# Mutating a nanobody against a Roseovarius DUF6455 protein

Target, a DUF6455 domain-containing protein from Roseovarius, possibly one domain of it: MPDVTPLGHPRHHYWLVQGMARATGLDLPGAVREGRLGLHDWADIVHHCRSCAGAGWCDQWLAGDPHVTSPPRTCRNRAALAALKIEQELAKA

Starting nanobody (VHH): QVQLQESGGGLVQAGGSLRLSCAASGNTSSIKIMGWYRQAPGKEREFVAGIARDGKTGYADSVKGRFTISRDNAKNTVYLQMNSLKPEDTAVYYCAVILERTRSYADEFLYWGQGTQVTVSS

Predicted starting complex, target first:
Amino acid sequence: MPDVTPLGHPRHHYWLVQGMARATGLDLPGAVREGRLGLHDWADIVHHCRSCAGAGWCDQWLAGDPHVTSPPRTCRNRAALAALKIEQELAKA
Amino acid sequence: QVQLQESGGGLVQAGGSLRLSCAASGNTSSIKIMGWYRQAPGKEREFVAGIARDGKTGYADSVKGRFTISRDNAKNTVYLQMNSLKPEDTAVYYCAVILERTRSYADEFLYWGQGTQVTVSS
Repeated sequence: MPDVTPLGHPRHHYWLVQGMARATGLDLPGAVREGRLGLHDWADIVHHCRSCAGAGWCDQWLAGDPHVTSPPRTCRNRAALAALKIEQELAKA
Repeated sequence: QVQLQESGGGLVQAGGSLRLSCAASGNTSSIKIMGWYRQAPGKEREFVAGIARDGKTGYADSVKGRFTISRDNAKNTVYLQMNSLKPEDTAVYYCAVILERTRSYADEFLYWGQGTQVTVSS
């Protein structure tokens, strides 16, 4: 049987997604607790990150402990994280 | 697929007001959230305001108390009333729409307008 095209390691990209959320002020654990982000949706975000060719660049950028208002344009999850950020701001009301 | 049409931008003196509009068309029955982002030259696009289908609103700290978001669900249109404008509010303002997710994150669920320029002179 043909092999599936390899994706990045799940544990590594799990931490990349959380690091990107932290850098942009997004509380992903809170989104899960409050039902704004389901477990399936979480898995999709991590899976999408695993298809990214730029994990090394992302590692180095996150190591600088950045604090920005939105994900860099190179992030495969920038749309998903932007949507979650809007939902988080709505929840503060 | 959703198309967004922004309007209402322009040039205004500091302390003045503008009202932005964004009409959504196409497959609009699944719209969950409508909102506004802005991008100043040389800066990253930043959240301004959002409004959910049920009327719940959220604002960036920098605009709270000065900007008011509202929506007309019958017209699928979102409005941003911008009062007490400051030169630092100068930016291209983008309408954003988030759909209810019924599919994986592989499908497009966040749509952007083409933007409308707001310029606030001192």

The site is mostly helical. Target Ala79, Ala80, Ala83, Ile86 and Leu90 offer nonpolar surface, while target Asp41, Asp44, Glu87 and Glu89 add negative charge. Residues are the binder's unless marked as the target's, and numbering runs sequentially along each chain, not by an antibody scheme.

All structures and outcomes here come from computation, not from an assay. Each mutant is made from, and compared with, the best design so far, called the working design.

## p.Gly50Ser and p.Leu110Val

Problem: Is this mutant a stronger binder than the working design, or a weaker one?

Solution: A weaker one, as predicted. Beforehand, CDR2 Gly50 grazes target Leu90 and CDR3 Leu110 rests on target Ala79. The mutant cannot be placed reliably. Serine may crowd its neighbours, or valine may be too short.

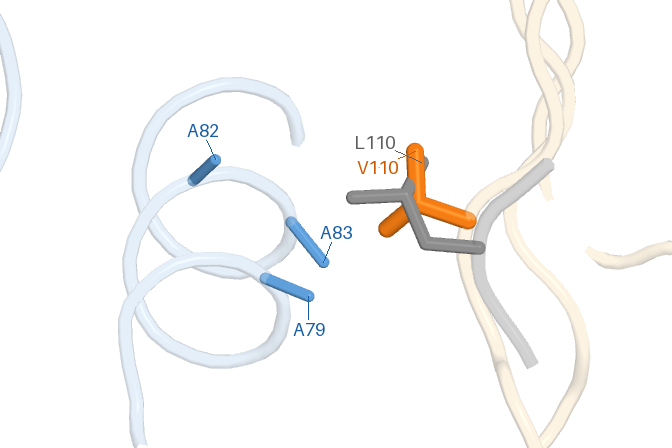
p.Leu110Val beside target Ala79, Ala82 and Ala83, with the old side chain gray, the new one orange and target residues blue. The close-ups each come from a single predicted structure, whose polar contacts are dashed; the discussion ignores those that don't recur across predictions.

## p.Lys32Val, p.Lys56Leu and p.Tyr59Val

Problem: How do these mutations rate for binding?

Solution: Harmful, by prediction. CDR1 Lys32 starts in a salt bridge with target Glu87, CDR2 Lys56 brushes target Leu90, Ala91 and Ala93, and Tyr59 has no lasting contact. The mutant's position is uncertain. Two positive charges disappear near an acidic surface, but no single mutation can be blamed.

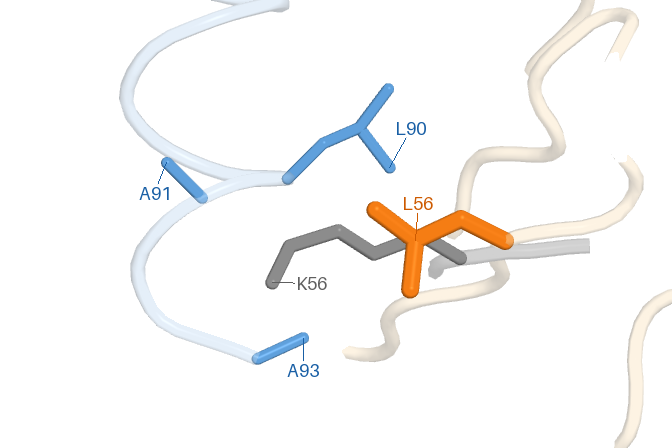
p.Lys56Leu near target Leu90, Ala91 and Ala93.

## p.Thr102Ser

Problem: How does binding shift, if at all, with p.Thr102Ser?

Solution: Predicted binding hardly shifts. Neither side chain at this CDR3 position holds onto the target, so dropping a methyl group plausibly costs little.

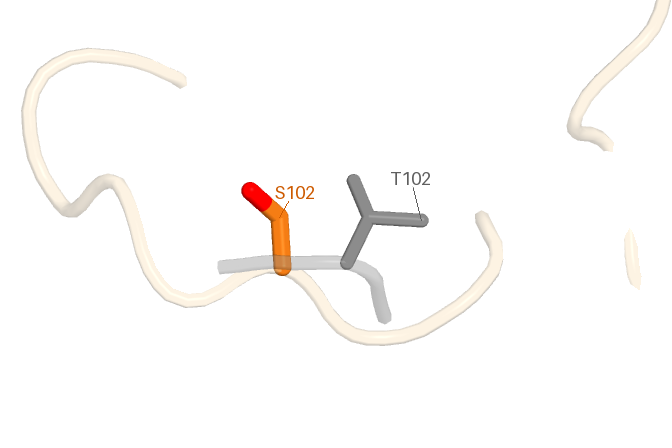
p.Thr102Ser, with the old binder laid onto the new pose and no target residue close enough to draw.

## p.Gly58Gln, p.Tyr105Phe and p.Phe109Lys

Problem: Does this mutant at least match the working design?

Solution: No, it is predicted to fall short. CDR2 Gly58 initially skims target Glu89 and Leu90. In CDR3, Tyr105 lies against target Asp44, and Phe109 covers target Ala80 and Ala83. No dependable complex emerges. Lysine's charge may suit those alanines poorly, though the other mutations could contribute.

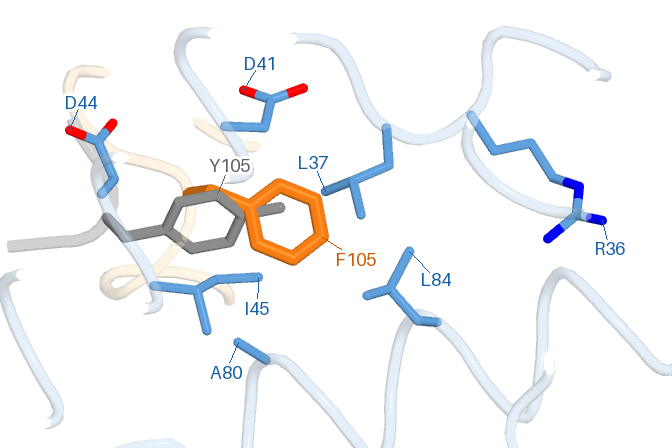
p.Tyr105Phe near target Asp41, Asp44 and Ile45.

## p.Leu110Thr

Problem: Does p.Leu110Thr improve complementarity with the target?

Solution: No, modelled binding worsens. Leucine contacts target Ala79, whereas with threonine the binding mode is unresolved. A shorter, polar side chain probably covers this nonpolar patch poorly.

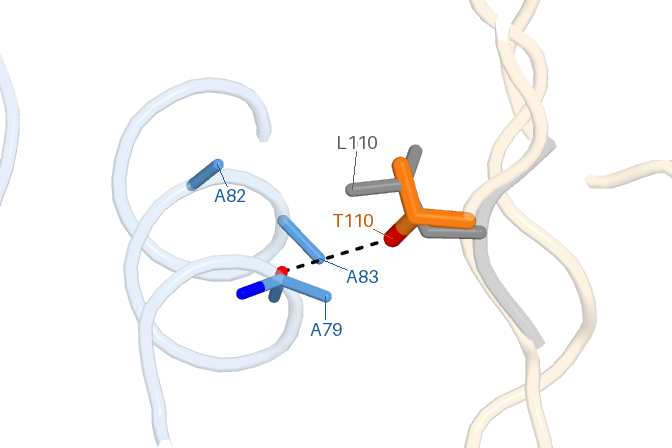
p.Leu110Thr beside target Ala79, Ala82 and Ala83.

## p.Gly50Tyr, p.Ile51Tyr and p.Lys56Phe

Problem: Which describes this mutant better, stronger or weaker?

Solution: Weaker, the prediction says. All three original CDR2 residues lightly touch target Leu90, and the mutant finds no clear placement. Three new aromatic rings may overcrowd this edge or distort the loop.

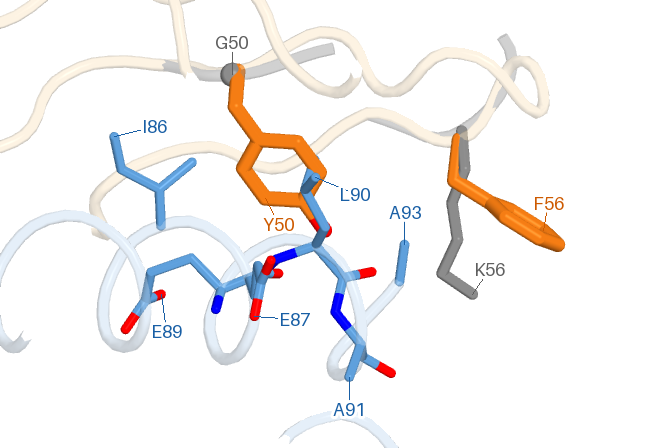
p.Gly50Tyr and p.Lys56Phe laid onto the earlier design's pose, near target Ile86, Glu89, Leu90 and Ala93.

## p.Ile33Arg, p.Gly50Lys and p.Lys56Tyr

Problem: How should this combination be rated?

Solution: Most likely harmful to computed binding. CDR1 Ile33 originally nestles against target Ile86, Glu87 and Leu90, with Gly50 and Lys56 at the fringe. The new arrangement is uncertain. Despite the nearby glutamates, long charged side chains may be unwelcome against the nonpolar part of this helix.

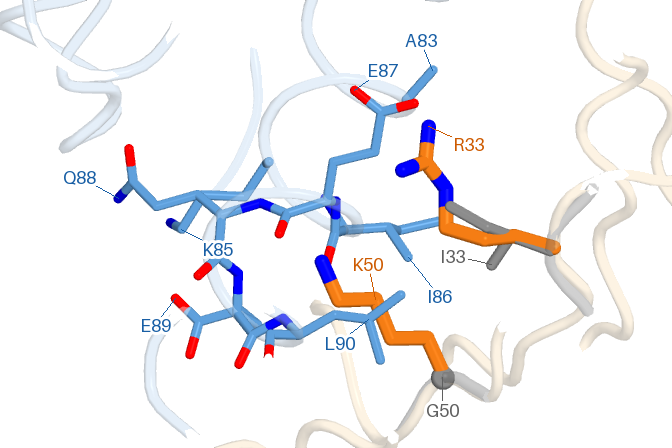
p.Ile33Arg and p.Gly50Lys laid onto the earlier design's pose, near target Ile86, Glu87 and Leu90.

## p.Leu110Ile

Problem: Which way, if any, does p.Leu110Ile move binding?

Solution: Predicted binding moves upward. Leucine reaches only target Ala79, while isoleucine spans target Ala79, Ala82 and Ala83. Framework Trp112 also gains contact with target Ala82. The isomers are equal in size, so shape likely explains the better fit. This mutant becomes the working design.

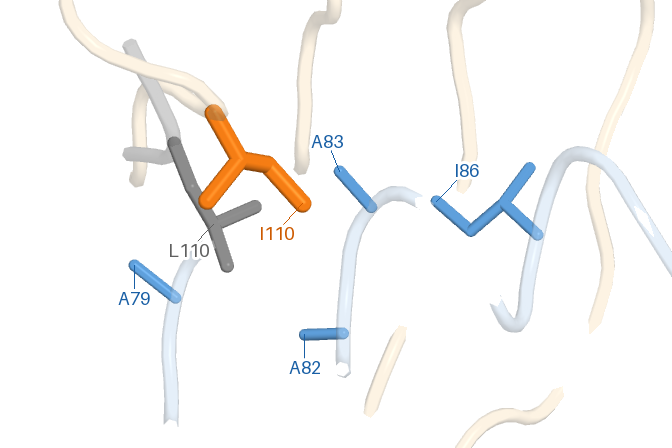
p.Leu110Ile against target Ala79, Ala82, Ala83 and Ile86.

## p.Thr57Ala and p.Ile98Val

Problem: The bar is the working design. Does this mutant clear it?

Solution: Yes, it is predicted to surpass it. CDR2 position 57 grazes target Leu90 and Ala93 before and after. CDR3 Val98 keeps isoleucine's contact with target Ala83 but gives up target Ile86, and Lys56 gains a hydrogen bond to the target's Leu90 backbone. Smaller side chains may let the binder settle differently, though neither mutation is tested alone. Both carry forward.

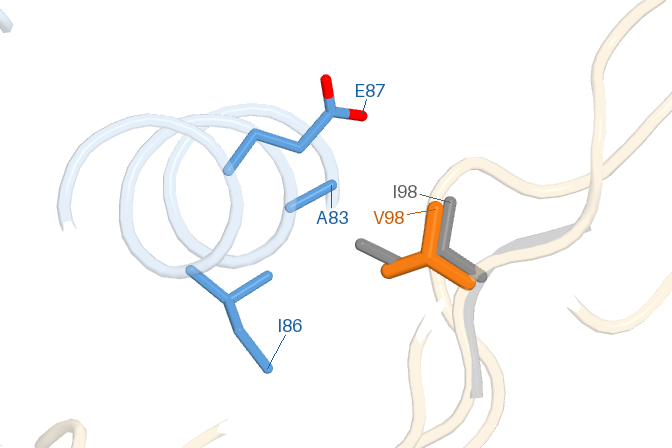
p.Ile98Val near target Ala83, Ile86 and Glu87.

## p.Lys32Asp, p.Gly58Ala and p.Ile110Met

Problem: Do these mutations improve the fit to the target?

Solution: No, predicted binding worsens greatly. Asp32 loses the salt bridge to target Glu87, which CDR3 Arg101 now engages. Ala58 presses on target Glu89 and Leu90, which glycine only skims. Met110 keeps target Ala82 and Ala83 but loses target Ala79. In the framework, Tyr37 leaves target Ala82, and Glu44 leaves target Pro72 and Arg73. These losses may outweigh the gains.

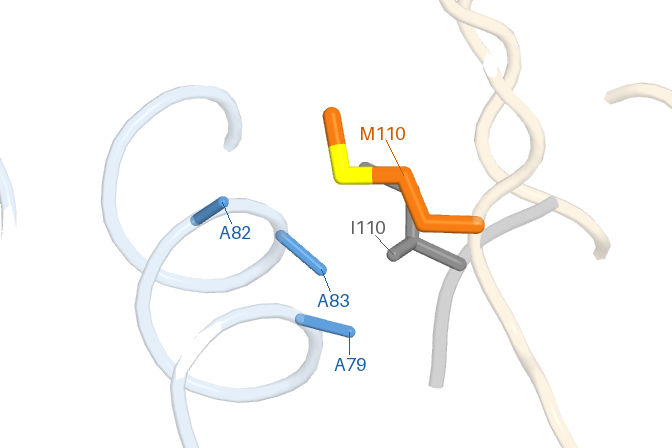
p.Ile110Met beside target Ala79, Ala82 and Ala83.

## p.Lys32Tyr, p.Ala57Thr and p.Gly58Leu

Problem: Does this mutant bind more strongly or more weakly?

Solution: Far more weakly, by prediction. The mutations remove the lysine paired with target Glu87 and enlarge two residues bordering target Leu90 and Ala93. No reliable placement follows. Crowding at position 58 is one possible cause.

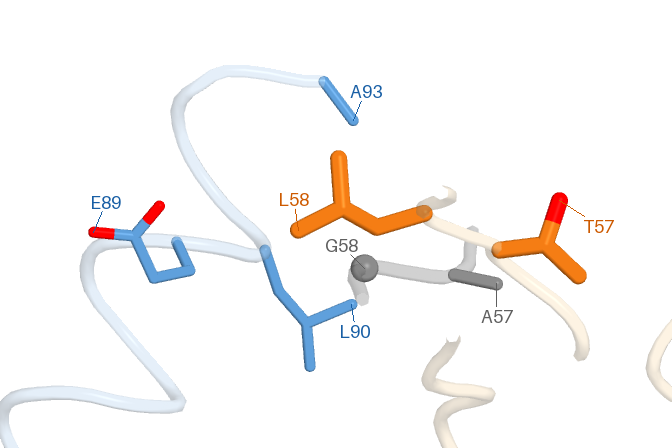
p.Gly58Leu and p.Ala57Thr near target Glu89, Leu90 and Ala93.

## p.Lys32Asp

Problem: How does p.Lys32Asp rate on its own?

Solution: Most likely neutral for predicted binding. Asp32 makes no steady contact, but Arg101 forms a salt bridge with target Glu87 and Tyr37 gains target Ile86, perhaps compensating. This mutation alone therefore does not explain the large drop seen alongside p.Gly58Ala and p.Ile110Met. The working design keeps Lys32.

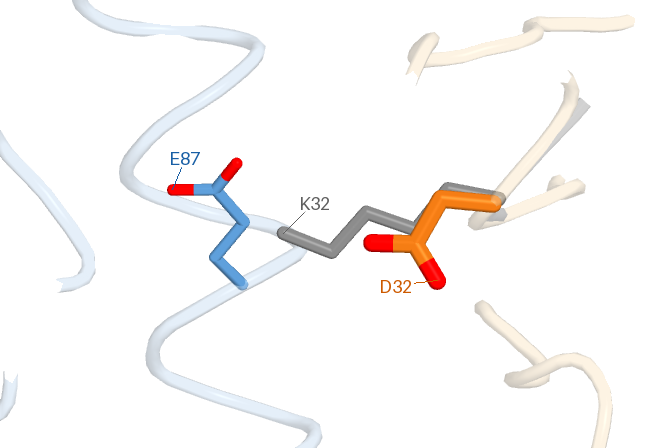
p.Lys32Asp beside target Glu87.

## p.Tyr59Trp, p.Val98His and p.Phe109Leu

Problem: Does binding shift with this mutant?

Solution: It shifts sharply downward in the prediction. In the working design, Tyr59 brushes target Glu89, Val98 sits on target Ala83, and Phe109 reaches target Asp41, Asp44, Ile45, His48, Ala79 and Ala80. The mutant's placement is doubtful. Leucine may not replace that broad ring, and histidine may be too large and polar for valine's place.

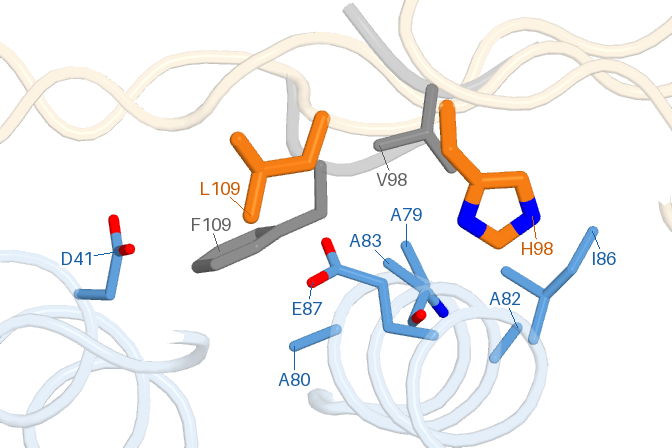
p.Phe109Leu and p.Val98His laid onto the earlier design's pose, near target Asp41, Ala79, Ala80 and Ala83.

## p.Lys56Ile

Problem: Is the p.Lys56Ile mutant at least as good as the working design?

Solution: No, its computed binding falls short. Lys56 hydrogen-bonds to the backbone of target Leu90 and Ala93 and lies against the latter. Isoleucine only grazes them, and its side chain cannot donate hydrogen bonds, which probably explains the decline. Glu44 also loses contact with target Pro72, although Tyr105 gains target Asp44.

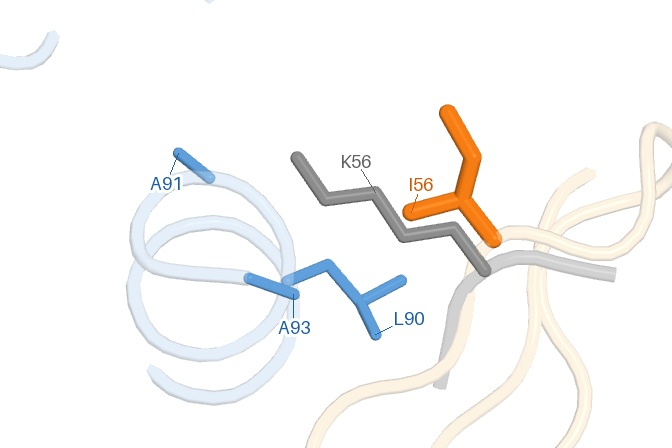
p.Lys56Ile near target Leu90, Ala91 and Ala93.

## p.Gly50Gln, p.Gly58Asp and p.Tyr105Ala

Problem: Does this set improve complementarity at the interface?

Solution: No, modelled binding becomes much worse. The old contacts are light: Gly50 with target Ile86 and Leu90, Gly58 with target Glu89, Leu90 and Ala93, and Tyr105 with target Asp44. The new complex is unresolved. The glycine sites may lack room, and Asp58 could repel target Glu89.

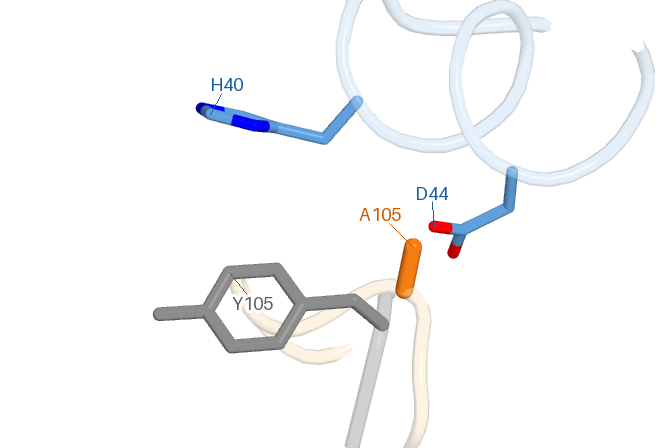
p.Tyr105Ala laid onto the earlier design's pose, near target His40 and Asp44.

## p.Gly58Ala, p.Glu100Asp and p.Ala106Tyr

Problem: Is this a stronger binder or a weaker one?

Solution: A stronger one, as predicted. Ala58 turns glycine's glancing contact into packing against target Glu89 and Leu90. CDR3 positions 100 and 106 make no steady contact before or after. Tyr37 gains target Ile86, while Phe109 loses target Ala79. The added methyl plausibly fills a small gap, but its effect is not isolated. All three mutations join the working design.

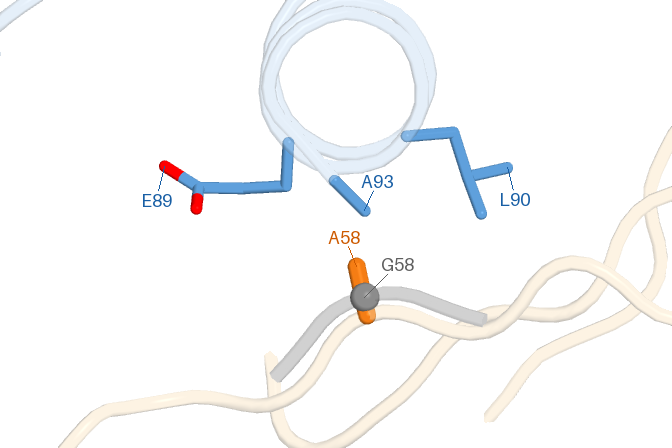
p.Gly58Ala against target Glu89, Leu90 and Ala93.

## p.Lys32Asp and p.Thr102Ser

Problem: How does this pair rate for binding?

Solution: Neutral, most likely, in the prediction. The salt bridge from position 32 to target Glu87 disappears, and position 102 stays uninvolved. Tyr105 gains a hydrogen bond to target Asp44, while Arg101 stops packing against target Asp41. These changes may roughly cancel. The working design is unchanged.

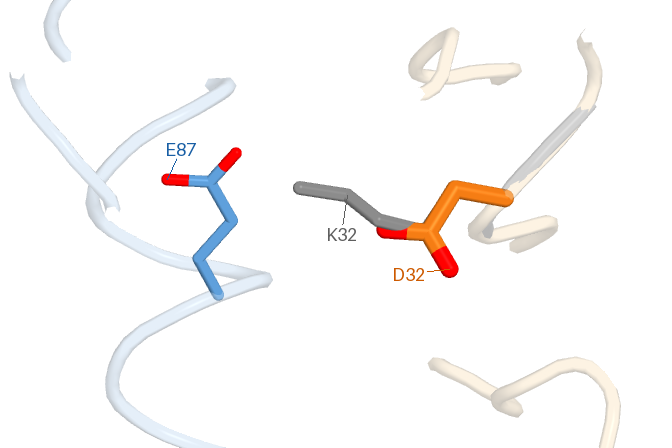
p.Lys32Asp near target Glu87.

## The best design

The best design carries p.Thr57Ala, p.Gly58Ala, p.Ile98Val, p.Glu100Asp, p.Ala106Tyr and p.Leu110Ile. It is predicted to bind far better than the starting nanobody, though its modelled interface is only moderately confident.

Final sequence: QVQLQESGGGLVQAGGSLRLSCAASGNTSSIKIMGWYRQAPGKEREFVAGIARDGKAAYADSVKGRFTISRDNAKNTVYLQMNSLKPEDTAVYYCAVVLDRTRSYYDEFIYWGQGTQVTVSS

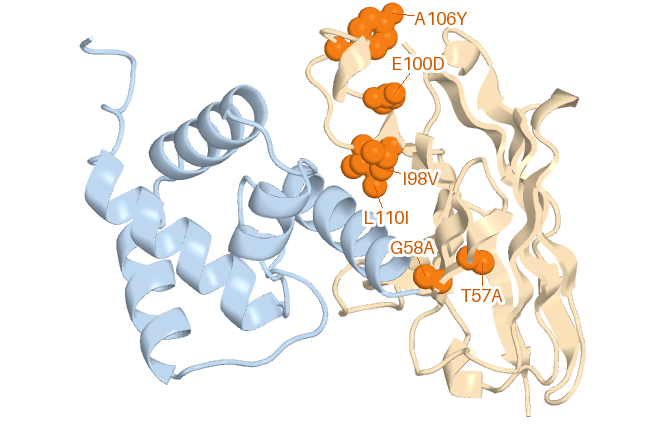
The whole final complex, with the target pale blue, the binder pale orange and side chains that differ from the start as orange spheres.

## What this target wants

The predictions favor closely fitted nonpolar side chains along the target helix from Ala79 to Leu90. Ile110 covers its alanines better than leucine does, while threonine fares worse, as do combinations containing valine or methionine there. Ile33, Tyr37, Phe47, Val98 and Trp112 complete this surface, and Phe109 bridges to target Asp41, Asp44 and Ile45.

Around the rim, the predictions favor hydrogen bonds and charge pairing. Lys56 holds the backbone of target Leu90 and Ala93, Arg101 pairs with target Asp41 and Glu87, and framework Glu44 and Arg45 bond to target Arg73 and Ser70, respectively. Lys32 appears dispensable despite its salt bridge, and position 102 tolerates serine.

Evidence from combined mutations, which is less certain, favors glycine at 50 and nothing larger than alanine at 58. Overall, the predictions argue against bulk at those two positions, charge at 33 or 109, and a hydrophobic replacement for Lys56.